Binder design against a PqqD family protein

The target is a PqqD family protein, or possibly one domain of it.

Target sequence: MNLEELAGSFPVRLPVWWGRRGAPGPHPELEGVTGRFVVIRHPKKFKRFEGVLAKIMRAPKELRRPLDDMNSLLWELCDGSRTFEEICALLDSTFHERIAPVKDRTAAAITRLNQLGLIGLSHKQFDGEWESGPGIDPSGELEAPDEKLNLDWD

Starting binder sequence: QLFEFYSLMRKFLYYKSENNPEGIREVLKQLEKLIEEAEDEEERKFIEKTYRIVARELKELEAELQ

Predicted complex (target, then binder):
């Protein structure tokens, strides 16, 4: 996606399993925005024999993608209530030089999340909330990712 | 099947932004197929939860258009 596609659009988290962990970092005081680190859960797809092998080896049933502090805040802001420009302003006021140039950096992050199938764009404000908020249980806290999965920390 | 689910959600966002209830109904039909085809109970419950959200959004849109 380029800046023209993003201009005036409302990025919307798709209904995926995700959660929070750790103490709050810098964040704007907004409902549903905590400044905690986000971990996105991707359920593993088990083919018939892969599911049997996973049980025998006690492999995890899910893949977890931890996000860094800036991408975690971006994720929390992408609830469909804010335009791309509003998100950029909030990230800029929170992270300053760390996210400069904010429009390019934010666009790249949203594009990557969209390519992974995690965020969509709406032409209108999306006022509803997915019941699949943070984690499977929105009030719950996700466990730390299994270290042997060697998940990237971006 | 996971990629199909996400494709349906992007279609839902498009149809909702266009105020197109017929498009949203088609998304619901496709979600019903994914629920029937799900082999993992956690996956099925997740898709069912999403189905209820999309159905609620359709109901609200239809009420607004009346």
């Amino acid at each position: 996606m380029n800046l023209e596609e993003l201009a005036g659009s409302f990025p919307v988290r798709l209904p995926v399993w995700w959660g929070r962990r750790g103490a709050p970092g810098p964040h704007p005081e907004l409902e549903g925005v905590t400044g905690r680190f986000v971990v996105i859960r991707h359920p593993k797809k088990f083919k018939r024999f892969e599911g049997v092998l996973a049980k025998i080896m006690r492999a995890p049933k899910e893949l977890r993608r931890p996000l860094d502090d800036m991408n975690s805040l971006l994720w929390e802001l992408c609830d469909g209530s804010r335009t791309f420009e509003e998100i950029c302003a909030l990230l800029d006021s929170t992270f300053h030089e760390r996210i400069a140039p904010v429009k390019d950096r934010t666009a790249a992050a949203i594009t990557r999340l969209n390519q992974l199938g995690l965020i969509g764009l709406s032409h209108k404000q999306f006022d509803g909330e997915w019941e699949s908020g943070p984690g499977i249980d929105p009030s719950g806290e996700l466990e730390a990712p299994d270290e042997k999965l060697n998940l990237d920390w971006d | 099947q996971l990629f199909e689910f996400y494709s349906l959600m992007r279609k839902f966002l498009y149809y909702k932004s266009e105020n197109n209830p017929e498009g949203i109904r088609e998304v619901l039909k496709q979600l019903e197929k994914l629920i029937e085809e799900a082999e993992d109970e956690e996956e099925r419950k997740f898709i069912e939860k999403t189905y209820r959200i999309v159905a609620r959004e359709l109901k609200e849109l239809e009420a607004e258009l009346q």

All structures and binding outcomes here are computational predictions, and none has been measured.

The first design, M9A/K16E/E39Q, is predicted to bind worse than the starting binder. It shortens a hydrophobic side chain in helix 1, reverses a charge in helix 2 and neutralizes another in a loop. Neither sequence has a reliable pose, so contacts cannot explain the difference. The starting binder remains the running best.

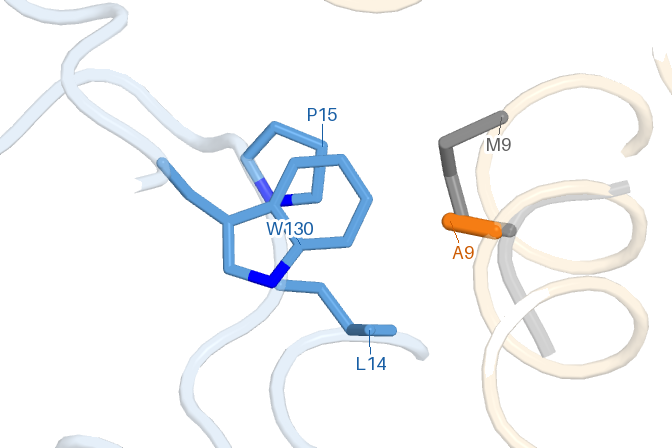
M9A near target Leu14, Pro15 and Trp130, with the old side chain gray, the new one orange and target residues blue. Here and below, any dashes link polar atoms that lie close in one sampled model; the text goes by what most predictions agree on, which may be fewer bonds.

With T50N/E57Q, both in helix 4, predicted affinity rises and a credible pose appears. Binder Asn50 rests against target Pro15, while Gln57 only grazes target Gly128. Without an earlier pose for comparison, the gain cannot be traced to either amide. Both carry forward into the new running best.

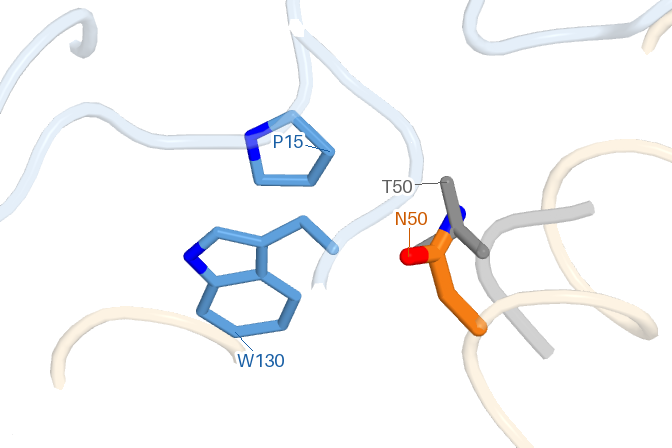
T50N beside target Pro15 and Trp130.

For R10L/L13M/D40I, the model gives impaired binding. In the running best, binder Arg10 lies against target Leu14 and Gly120, and Leu13 meets target Val12, Gly120, Phe126 and Trp130. Binder Asp40 just brushes target Lys45. The variant has no dependable pose; the two helix 1 substitutions are likelier causes, since they alter more of the interface.

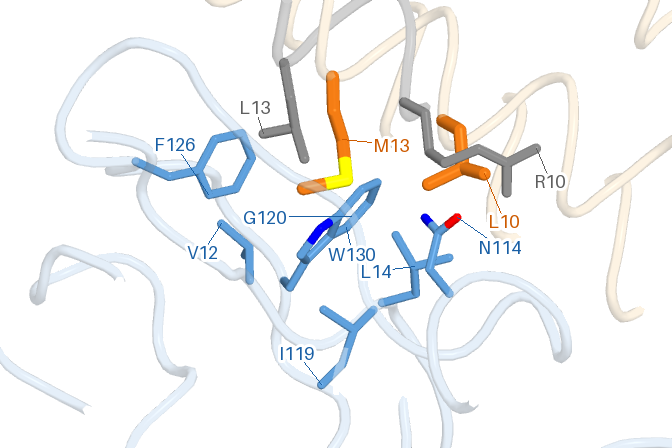
L13M and R10L among target Val12, Leu14, Gly120, Phe126 and Trp130.

R10Q/L13F makes the binder bind worse in the prediction. It removes the charge beside target Leu14 and puts an aromatic ring where leucine meets target Val12 and Phe126. The pose becomes uncertain, and this design alone cannot separate the two effects.

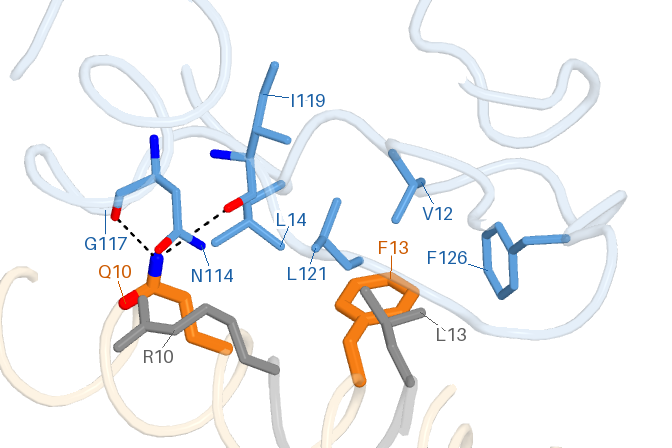
L13F and R10Q with target Val12, Leu14, Asn114, Ile119 and Phe126.

Consider S17D/E18A, in helix 2: computed affinity falls. Binder Ser17 touches target Ser122 and His123 and hydrogen bonds to the His123 backbone, while Glu18 also leans on His123. Aspartate lacks serine's hydroxyl donor and alanine has little reach, either of which might explain why the model no longer places the binder reliably.

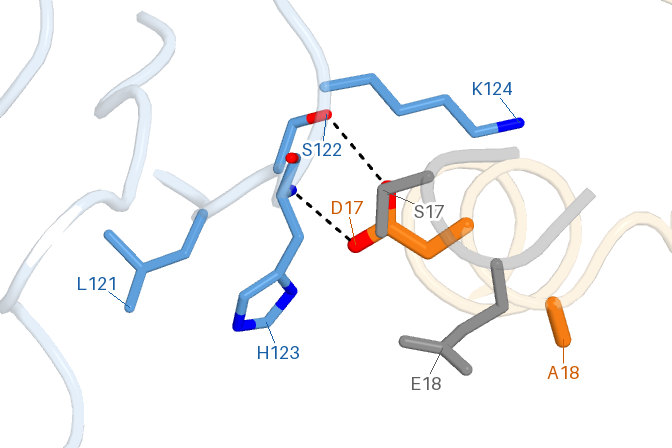
S17D and E18A beside target Ser122, His123 and Lys124.

L13F alone gives severely impaired binding in the model. Leucine's contacts with target Val12, Gly120, Phe126 and Trp130 give way to an unresolved pose. With the surrounding residues as they stand, the larger, rigid ring apparently cannot be accommodated. This substitution could also account for the loss with R10Q/L13F.

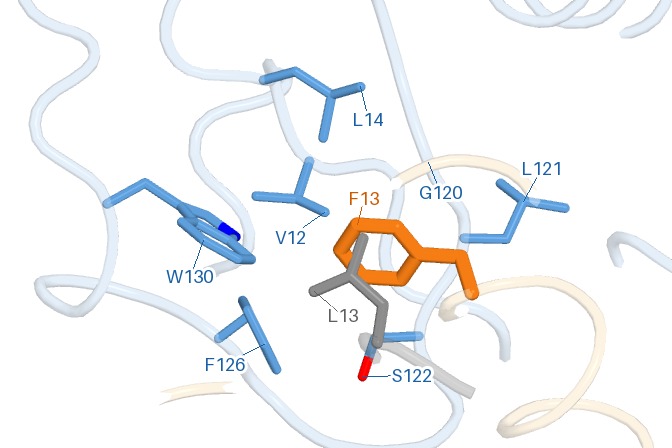
L13F among target Val12, Leu14, Gly120, Phe126 and Trp130.

E18K/N19R is expected to weaken binding. Binder Lys18 keeps the contact with target His123, but position 19 trades a hydrogen bond to target Lys124 for a positive charge close to that lysine. Repulsion is a plausible cause. Farther away, binder Phe12 loses target Phe126 and Asn50 loses target Pro15. The running best is still the T50N/E57Q design.

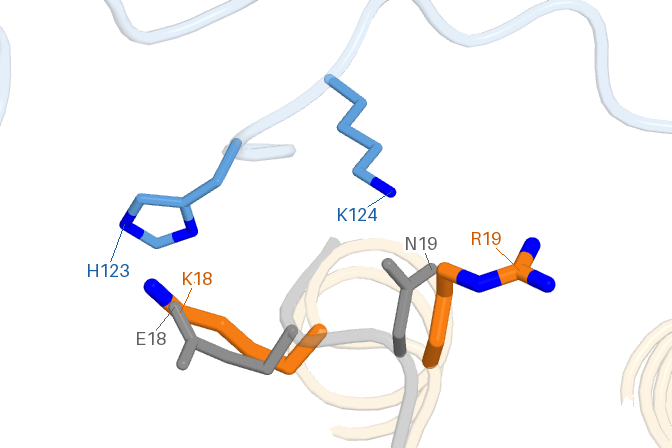
E18K and N19R next to target His123 and Lys124.

D40S/K45L leaves predicted affinity about where it was. Binder loop residue 40 gives up a marginal contact with target Lys45, and binder position 45, in helix 4, makes no lasting contact as lysine or leucine. Both appear peripheral, and neither substitution is kept.

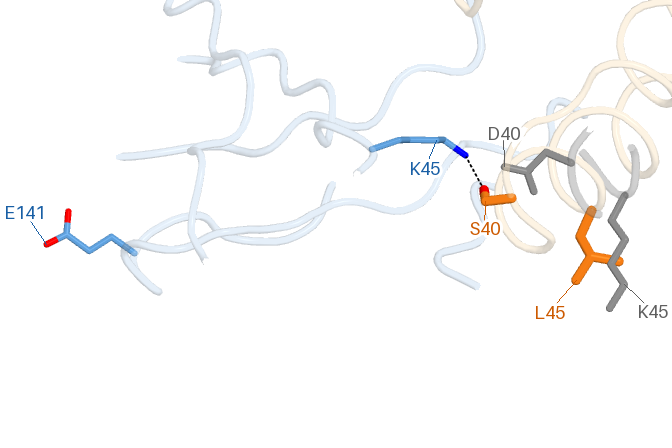
D40S and K45L with target Lys45 and Glu141.

For R10I/K49E/I53K, modelled binding is greatly impaired and no trustworthy pose remains. Isoleucine replaces the arginine on target Leu14 and Gly120. Binder Lys49, which forms a salt bridge with target Glu131, becomes an acid that would repel it, and Ile53, which sits on target Trp130, becomes charged. Any of the three could contribute.

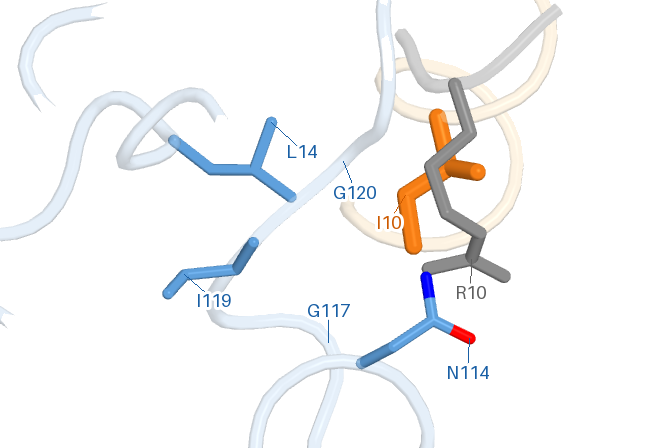
R10I with target Leu14, Asn114, Ile119 and Gly120.

Y6R/M9L/E18R makes the binder bind better in the prediction. Binder Tyr6 lay along target Leu14, Pro15 and Val16, hydrogen bonding to the Pro15 backbone; Arg6 keeps Leu14 and bonds to the Gly117 backbone instead. Leu9 retains methionine's contact with target Trp130 and adds Pro15. Binder Arg10 also gains a hydrogen bond to the target Asn114 backbone.

Helix 2 meanwhile loosens: Arg18 has no stable partner, and binder Tyr14, Lys16 and Ser17 each lose a contact. Better seating of helix 1 may outweigh this, though no substitution is tested alone. All three enter the running best.

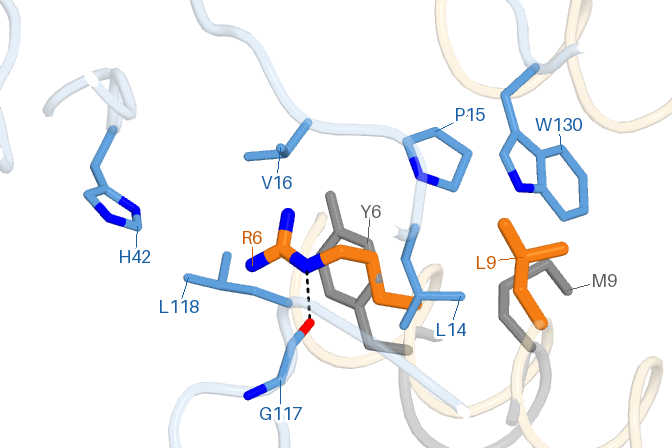
Y6R and M9L with target Leu14, Pro15, Val16, Gly117 and Trp130.

With F3Y/R10F/L13P, computed affinity drops sharply and the pose is indeterminate. Binder Phe3 only skims target Gly117, so the other changes are more suspect. Phenylalanine cannot replace Arg10's side-chain hydrogen bonding near target Asn114. Proline removes the leucine that meets target Val12, Gly120 and Phe126, and probably distorts helix 1.

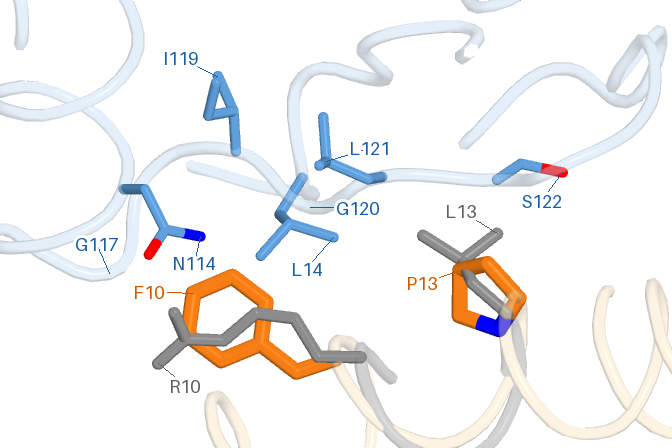
R10F and L13P, laid onto the earlier design's pose, with target Leu14, Asn114, Ile119 and Gly120.

The model gives impaired binding for F12N/E39Y/F46Y. Binder Asn12 loses phenylalanine's packing on target Phe126 and Trp130, and Tyr39 scarcely reaches target Lys45. Phe46 covered target Pro15, Val16, Trp17, Ser132 and Gly133, whereas Tyr46 meets Pro138 in a shifted pose. New salt bridges from binder Lys16 to target Asp127 and Glu129 apparently do not repay the lost hydrophobic packing.

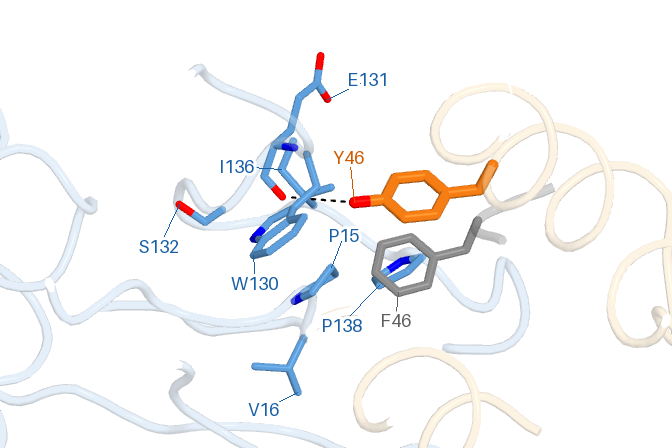
F46Y with target Pro15, Val16, Ser132 and Pro138.

L9V/R10F makes predicted binding much worse, with no reliable placement of the binder. Valine is shorter than the leucine spanning target Pro15 and Trp130, and less suited to a helix. Phenylalanine again removes the polar group beside the target Asn114 backbone. Both designs containing R10F fare badly, although neither isolates it.

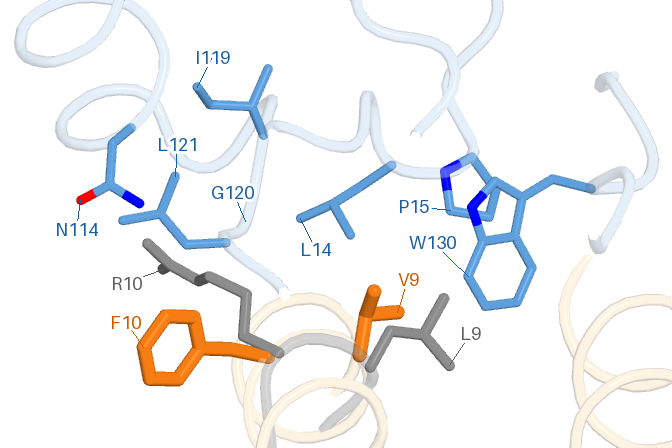
R10F and L9V, laid onto the earlier design's pose, with target Leu14, Pro15, Asn114 and Trp130.

R10Q alone raises predicted affinity and joins the running best. Binder Gln10 keeps arginine's contact with target Leu14 and its hydrogen bond to the Asn114 backbone, gives up Gly120, and adds a bond to the backbone of Ile119 in a target strand. An amide can both donate and accept hydrogen bonds, which plausibly suits this exposed backbone. The earlier loss with R10Q came in a different background and included L13F.

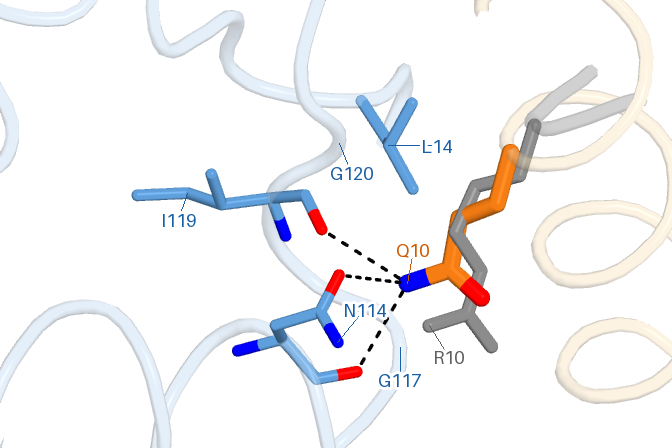
R10Q with target Leu14, Asn114, Ile119 and Gly120.

For F5D/E42N/E64P, modelled binding is essentially unaltered. Binder position 5 loses target Pro15, position 42 exchanges a faint contact with target Trp17 for equally faint ones with Ser139 and Glu141, and position 64 stays off the interface. The pose shifts, and gains such as a salt bridge from binder Lys16 to target Glu129 may offset lost packing. These substitutions are not kept.

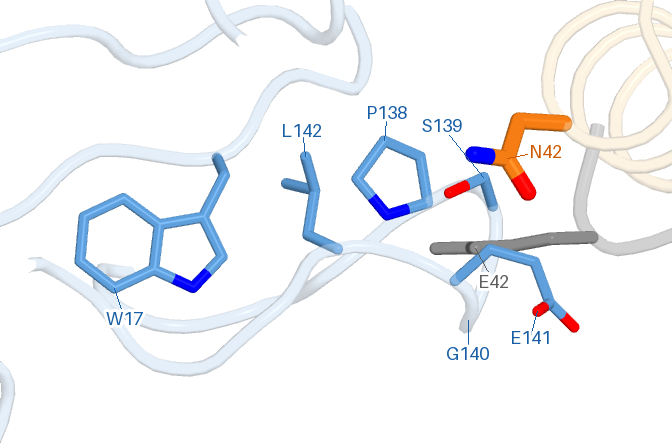
E42N with target Trp17, Ser139 and Glu141.

E42D/F46K is predicted to make the binder bind far worse. Binder Asp42 loses only a glancing contact with target Trp17. Lys46, however, abandons phenylalanine's site on target Pro15, Trp17 and Ser132 for a salt bridge with Asp152. Together with the design containing F46Y, this suggests that the patch prefers a wholly nonpolar side chain.

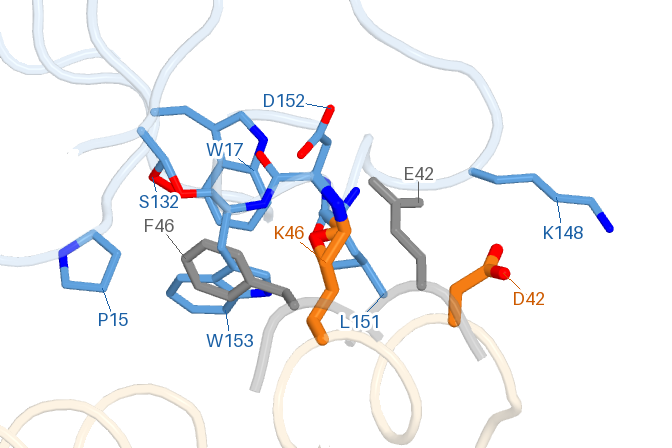
F46K and E42D with target Pro15, Trp17, Ser132 and Asp152.

Consider L13F/I53V: computed affinity rises, and both substitutions carry forward. Binder Phe13 keeps target Val12, Leu121 and Phe126, leaves Gly120, and adds Leu14, Ser122 and Trp130. Val53 remains on target Trp130, and binder Gln57 now reaches target Phe126.

L13F alone was strongly unfavorable in the earlier background. The smaller Val53 may make room for the ring, or the intervening changes at binder positions 6, 9, 10 and 18 may seat it differently. These designs do not distinguish the two explanations.

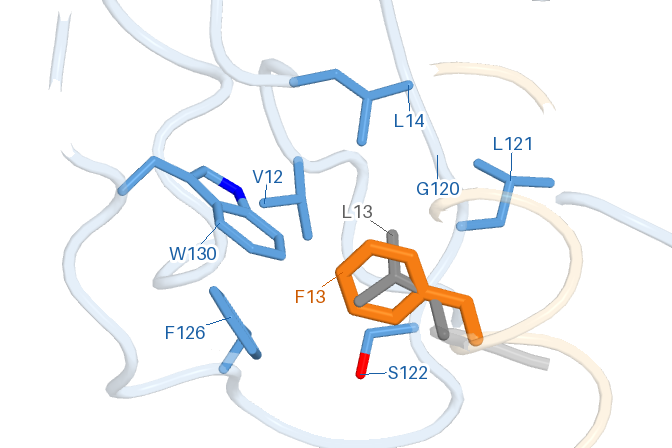
L13F among target Val12, Leu14, Leu121, Ser122, Phe126 and Trp130.

The model gives improved binding for Y15P/N19D/R56K. Binder Asn19 had no persistent partner by this stage, whereas Asp19 hydrogen bonds to target His123 and forms a salt bridge with Lys124. Binder Pro15 lightly touches His123, and position 56 stays clear of the target. Binder Arg18 now engages target Ser122 and His123, though it also nears the like-charged Lys124, and Phe12 loses target Trp130. Charge pairing at position 19 is a plausible explanation, consistent with the loss in the N19R design, but is not isolated. All three substitutions are kept.

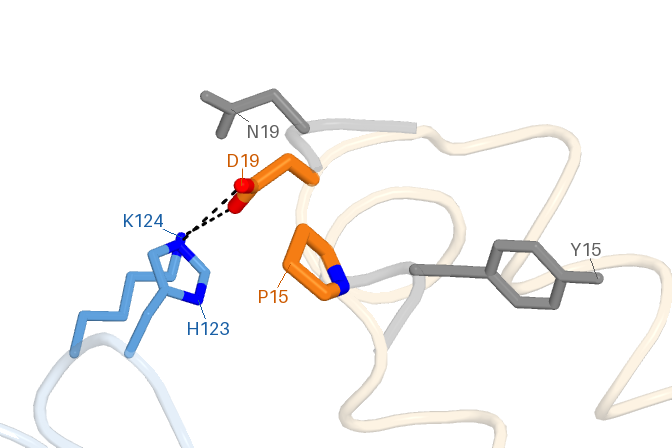
N19D and Y15P beside target His123 and Lys124.

This last design is the overall best, with a confidently modelled interface and much stronger predicted binding than the start. It carries Y6R/M9L/R10Q/L13F/Y15P/E18R/N19D/T50N/I53V/R56K/E57Q.

Final binder sequence: QLFEFRSLLQKFFYPKSRDNPEGIREVLKQLEKLIEEAEDEEERKFIEKNYRVVAKQLKELEAELQ

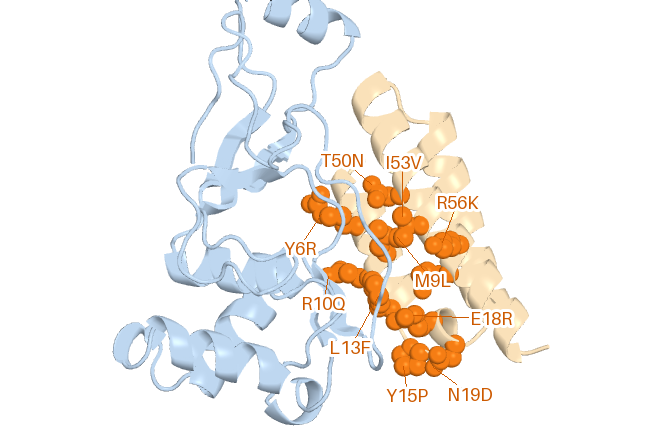
The final complex, with the target pale blue, the binder pale orange and side chains that differ from the start as orange spheres.

The predictions favor a binder whose helices 1 and 4 cover the target's hydrophobic surface around Val12, Leu14 to Trp17, Phe126 and Trp130. On the binder, that means leucine at 9, phenylalanine at 46 and a compact nonpolar residue at 53. Position 13 takes leucine or, with suitable neighbors, phenylalanine.

Around this core, the model favors polar side chains that meet target backbone: binder Arg6 at Gly117, Gln10 at Asn114 and Ile119, and Asn50 at Glu131. Binder Gln57 adds a hydrogen bond to target Asp127, and Lys49 lies against target Glu131. In helix 2, an acid at 19 complements target His123 and Lys124. Of the retained substitutions, only R10Q is shown to help on its own.

The predictions argue against hydrophobic residues at binder position 10, proline at 13, a positive charge at 19, polar groups at 46, an acid at 49 and a charge at 53, although each was tested alongside other changes. Salt bridges gained at the expense of core packing bring no predicted benefit, and binder positions 40, 45 and 64 appear to offer little.